# Side-chain substitutions in a minibinder against 7,8-dihydroneopterin aldolase

The target is 7,8-dihydroneopterin aldolase from unclassified Flavobacteriales.

Target sequence: MQLKKYKMALISIEGIKVFAFHGHFPEERTLGGHFIINVWVHTDSEKVVITDEINDTLDYVKIIEIVKREMEKTSKMIESPAKRIVDNILTQDRVKKVKVELEKVSPPVKANFEKISVTLEGEN

Starting binder sequence: SENMTAEELIEAIEELLLKYGLAKYAPMKIEYLRAWGKTEEEFKEAMRAFIRIFKKHAKKQGMKEKV

This is the structural model for those sequences.
Amino acid sequence: MQLKKYKMALISIEGIKVFAFHGHFPEERTLGGHFIINVWVHTDSEKVVITDEINDTLDYVKIIEIVKREMEKTSKMIESPAKRIVDNILTQDRVKKVKVELEKVSPPVKANFEKISVTLEGEN
Amino acid sequence: SENMTAEELIEAIEELLLKYGLAKYAPMKIEYLRAWGKTEEEFKEAMRAFIRIFKKHAKKQGMKEKV
């Protein structure tokens, strides 16, 4: 019997809005700001495409929880929470590769740019 | 606090930041929160969230009141 081989799936969780206290300047870490996190996860979908069971696929609720938890840990450089998010998502079941984009949203009134972002990738 | 008007929430933020010696930042922070919401209710929700989150953050950071 020849079994059909299924591809890895890409699950996208975009637009995670978090208010957090990151930044090089002390007032940024004191007053906080808005961040947007986008997450792309390459995951093993071999079982869920056969069983159609929630327990056989990526737990995206847990991924959102990881993002929010790691963003609560104040840092000076946004690469730091981005790395923590990548590392923690990589420990989740069925995760093969993750890409995280962490955006720091500029105030709309006086910004010379709309946002600054960092993108980190990791894989098992 | 869920029944507060936008004006009352603004005043609460102003008082909170004054307590921590951050009064000079209050106008800019309020405008930042206003721009984040698309509706008055979203603006109020952003202000309520800021108050809750800032208080937790200030305690966690050991910030001392100036009043």

All structures and binding effects described here are predicted by computation, and none is a laboratory measurement.

## Helix 3 against target F19 and F21

The first variant changes F to E at position 50, in the binder's third helix, where the phenylalanine rests against target F19. It is predicted to bind about as well as the starting design, which remains the baseline. The glutamate still meets F19 and adds a hydrogen bond to target H34, which may compensate for the missing ring. Elsewhere, binder F54 gains contact with target F21, while contacts with target T30, G32 and G33 are lost.

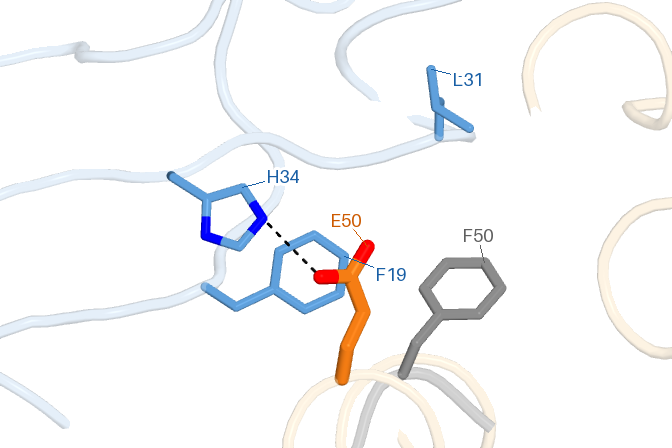
F to E at position 50, with the old side chain gray, the new one orange, and target F19, L31 and H34 blue. Each close-up shows one of several predicted models, with close polar atoms joined by dashes; the text counts only contacts that most of the models share.

Next door, A to E at position 49 replaces an alanine with no consistent target contact. The modelled hold on the target is stronger, and this variant becomes the baseline. The glutamate only grazes target F19 and H34, so the contacts do not readily explain the gain.

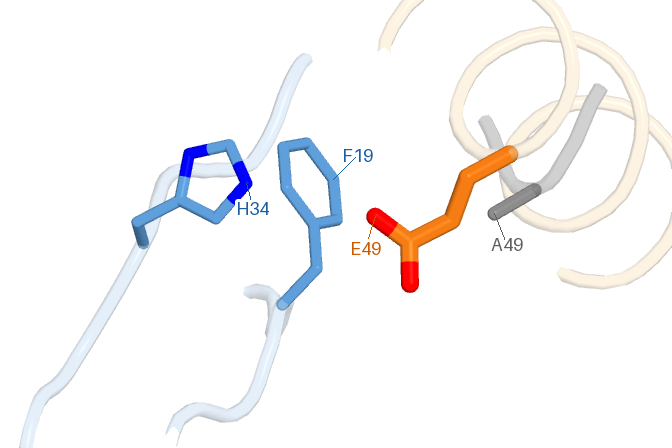
A to E at position 49, with target F19 and H34.

F to M at position 50 exchanges the ring lying on target F19 for a flexible chain. This is expected to make the binder far less potent, and the baseline stands. The model cannot place the variant reliably, so there are no new contacts to interpret.

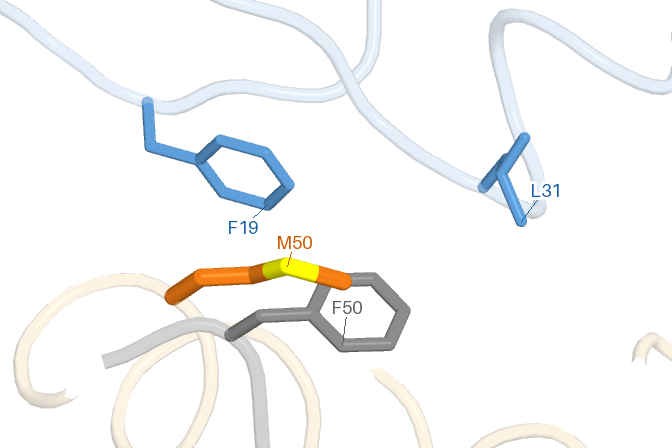
F to M at position 50, with target F19 and L31.

F to Y at position 54 adds a hydroxyl to a ring that just brushes target F21, T30 and L31. The computed complex seems far more loosely bound, so F54 stays. There may be little room for a hydroxyl here, but with no dependable binding geometry that is a guess.

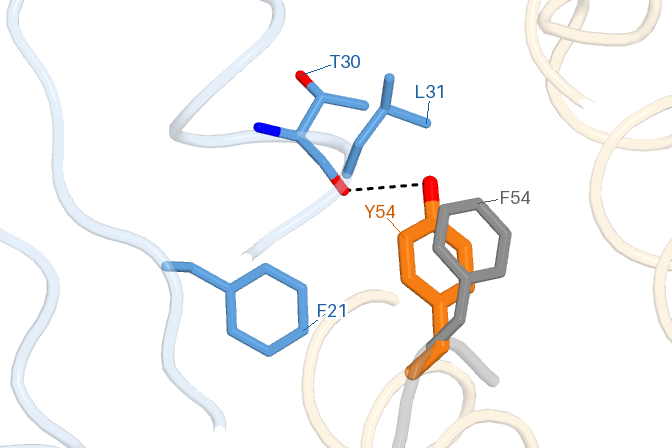
F to Y at position 54, with target F21, T30 and L31.

F to V at position 50 puts a short, branched side chain where the ring meets target F19. Predicted recognition is poorer, and the substitution is dropped. Valine still touches F19, but the binder loses hydrogen bonds to the backbone of target L31 and H34, along with packing on E27. Added contacts with target F21, I36 and V105 apparently do not make up for the poorer fit.

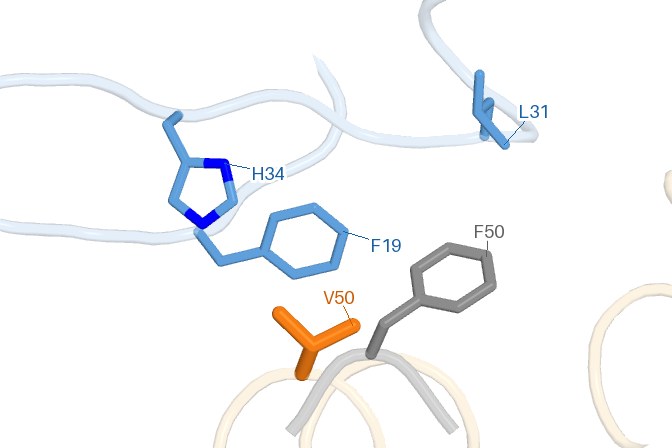
F to V at position 50, with target F19, L31 and H34.

I to S at position 53 shrinks a side chain that sits against target F19 and F21. The variant is predicted to be the stronger binder and becomes the baseline. Serine keeps both contacts, and binder E49 now settles against F19. A smaller residue may let the helix sit more comfortably over the two rings.

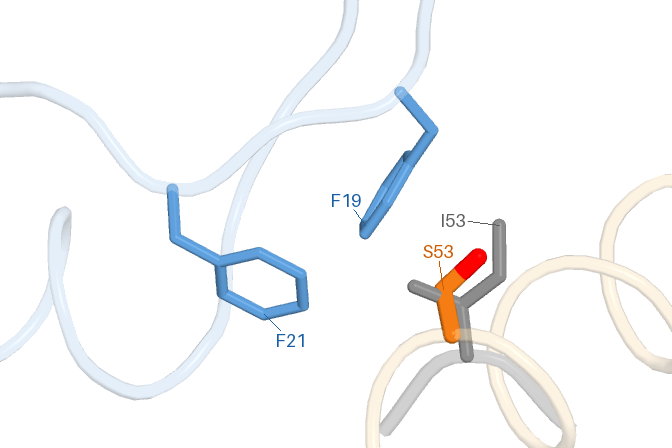
I to S at position 53, with target F19 and F21.

## Around target H34, L31 and E72

In helix 2, L to H at position 33 replaces a leucine that hardly reaches target H34. The computed hold is stronger, and the histidine is carried forward. It lies against target F19 and H34 and hydrogen bonds to the latter, so a flat, polar ring seems to suit this spot.

Binder Y32 and E49 also gain hydrogen bonds to the backbone of target V105 and F19, respectively. In exchange, binder Y32 and W36 lose theirs to the H34 side chain, and binder K29 loses its bond to the backbone of target L31.

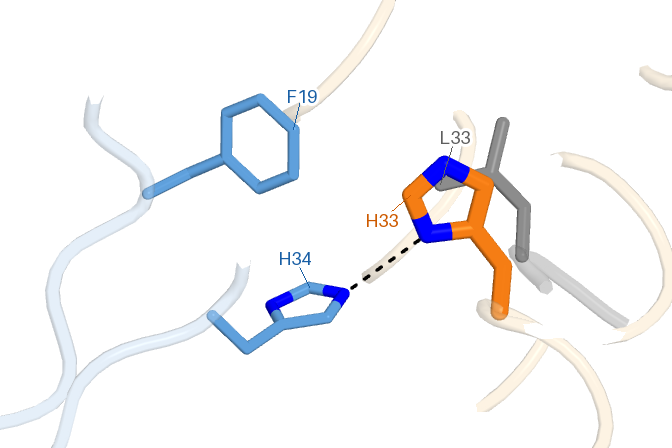
L to H at position 33, with target F19 and H34.

K to R at position 60 alters a helix 3 residue that hydrogen bonds to the backbone of target E72. The binder is expected to be about equally potent, and the baseline keeps lysine. Arginine makes the same bond, suggesting that either long donor will serve.

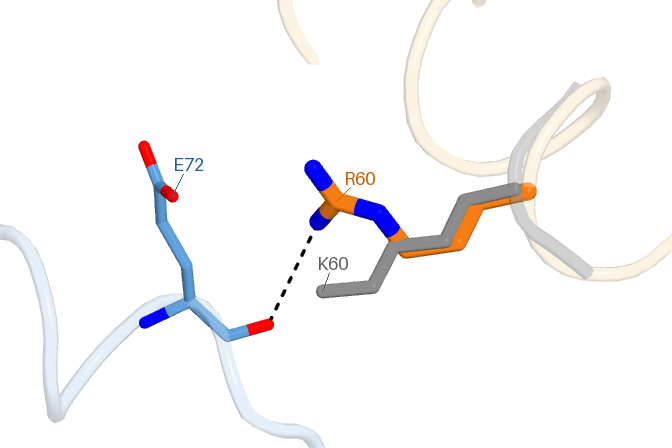
K to R at position 60, with target E72.

K to V at position 29 removes a helix 2 lysine that lies on target L31 and hydrogen bonds to the backbone of G32. The modelled complex seems more tightly bound, and valine joins the baseline. It keeps the L31 contact without the hydrogen bond. At target F19, binder S53 gains packing while binder E49 loses its backbone bond. A compact hydrophobe is probably easier to bury beside leucine than a charged chain.

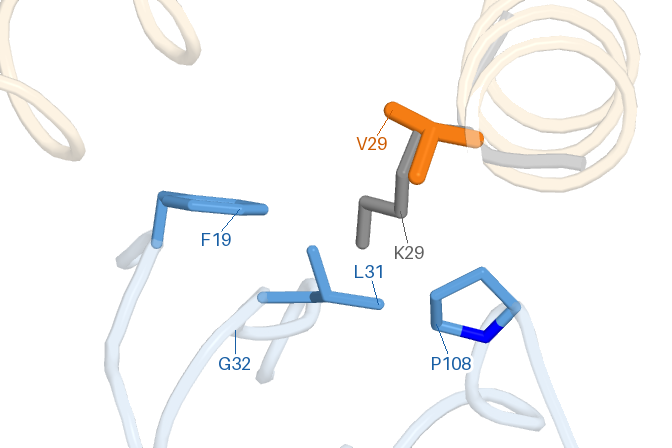
K to V at position 29, with target F19, L31, G32 and P108.

## Helix 2 beside target T30 and V109

L to E at position 22 introduces a charge where leucine touches target T30. Predicted recognition is about equal to that of the baseline, which is retained. Glutamate also leans on T30, perhaps because its methylene groups supply all the surface this contact needs.

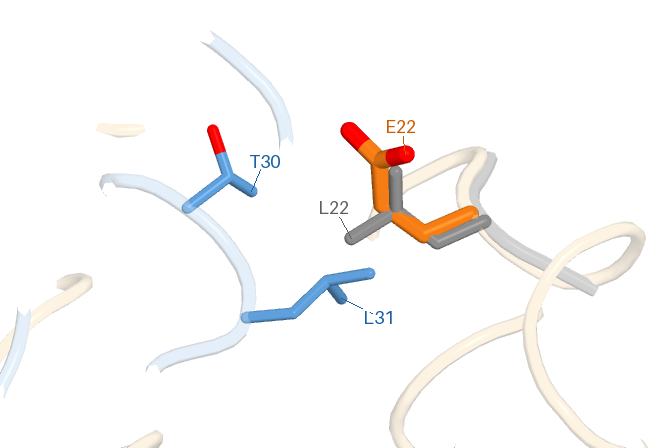
L to E at position 22, with target T30 and L31.

M to L at position 28 changes the residue resting on V109, in a target loop. The variant is predicted to bind neither more strongly nor more weakly, so methionine stays. Leucine reaches target P108 as well as V109, but the extra contact appears to be worth little.

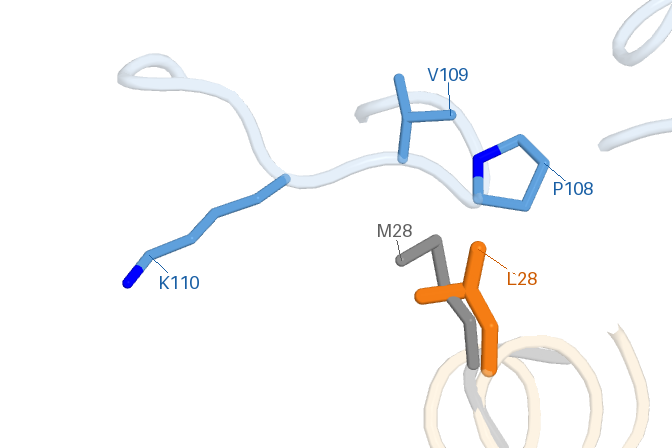
M to L at position 28, with target P108, V109 and K110.

M to G at position 28 removes that side chain from target V109 altogether. The modelled hold is essentially unchanged, and the baseline stands. Glycine makes no lasting contact with the target. Taken with the leucine result, this suggests that the position contributes little.

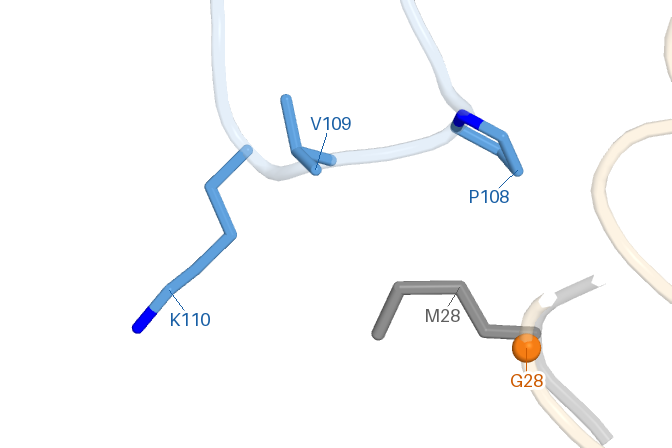
M to G at position 28, with target P108, V109 and K110.

## Along the face of helix 3

F to V at position 50 is now made in the current baseline, where the ring still sits on target F19. It is predicted to leave the binder far less potent and is not kept. Valine again touches F19, so the contacts alone do not account for the size of the loss. Its smaller surface and weaker preference for helices may both matter.

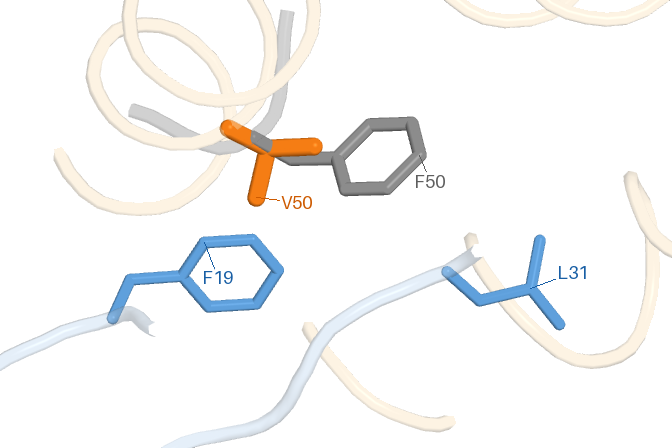
F to V at position 50, with target F19 and L31.

K to R at position 56 replaces a lysine that forms a salt bridge with target E72. The computed complex seems about as tightly bound, and lysine remains. Arginine finds no stable partner on the target, so the bridge probably adds little, as is common for ion pairs exposed to water.

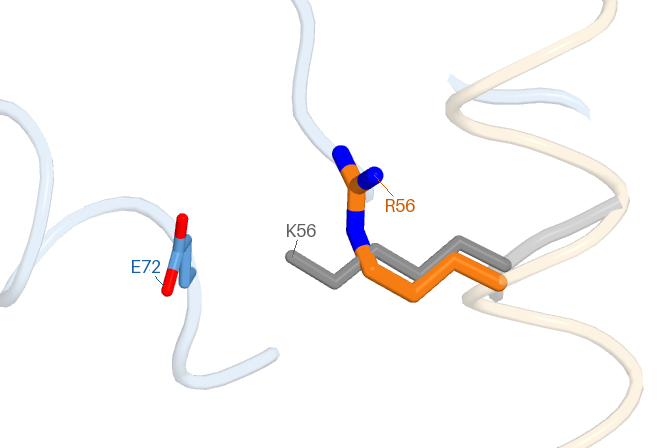
K to R at position 56, with target E72.

A to S at position 46 adds a hydroxyl to a residue that only skims target H34. Predicted recognition roughly matches that of the baseline, which keeps alanine. Serine does hydrogen bond to H34, but the bond may only repay the cost of displacing water.

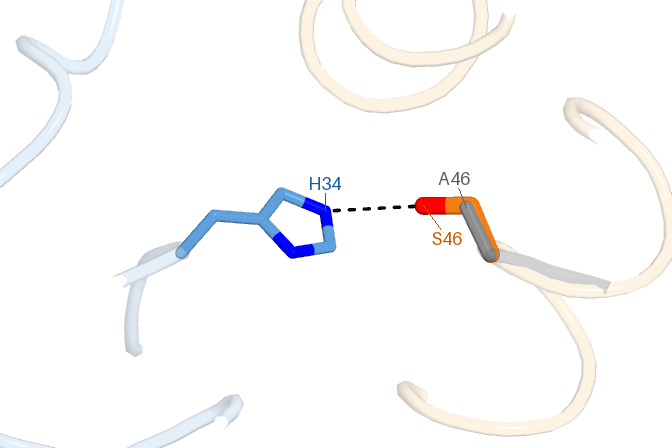
A to S at position 46, with target H34.

F to Y at position 54 returns in a background where the phenylalanine packs against target T30. The variant is the weaker binder in the prediction and is set aside. Tyrosine makes only glancing contact with target F21 and T30, consistent with a hydroxyl that keeps the ring from seating well.

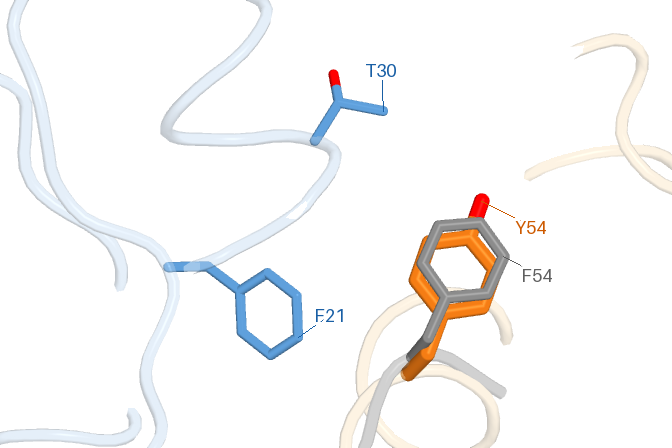
F to Y at position 54, with target F21 and T30.

F to L at position 50 replaces the ring on target F19 with a bulky aliphatic group. The modelled hold is weaker, so phenylalanine stays. Leucine preserves the contact and is well suited to helices, which points to the shape or aromatic character of the ring as the thing lost.

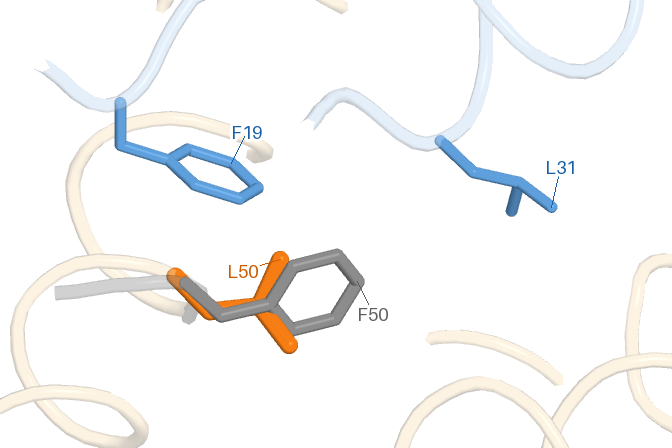
F to L at position 50, with target F19 and L31.

## The whole interface

The best design carries K to V at position 29, L to H at position 33, A to E at position 49 and I to S at position 53. It is predicted to bind far better than the starting design, and its interface is modelled with confidence.

Final binder sequence: SENMTAEELIEAIEELLLKYGLAKYAPMVIEYHRAWGKTEEEFKEAMREFIRSFKKHAKKQGMKEKV

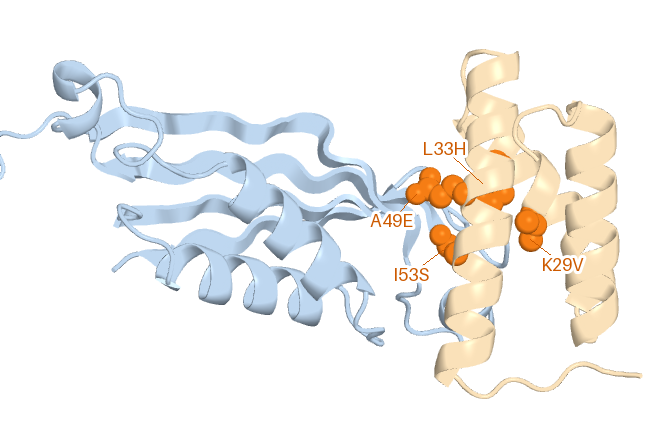
The final complex, with the target pale blue, the binder pale orange, and side chains that differ from the start as orange spheres.

The predictions favor a close fit around target F19, F21, L31 and H34. On binder helix 2, that means a compact hydrophobe at position 29 and a ring that can hydrogen bond at 33. On helix 3, it means glutamate at 49, a small residue such as serine at 53, and phenylalanine at 50 and 54.

Other binder rings complete the modelled interface, although none is varied here. Y25 meets target E27 and L31, Y32 spans G33, H34 and V105 to P108, W36 covers K17, H34, I36 and V105, and H57 reaches F21 and the backbone of R29.

The predictions argue against tyrosine at binder position 54 and against methionine, valine or leucine at 50. The only replacement that holds level at 50 is glutamate, tried in the starting design, where it gains a hydrogen bond. Positions 22, 28, 46, 56 and 60 tolerate the substitutions tried, and an added contact at 28 or 46 brings no clear gain in predicted binding.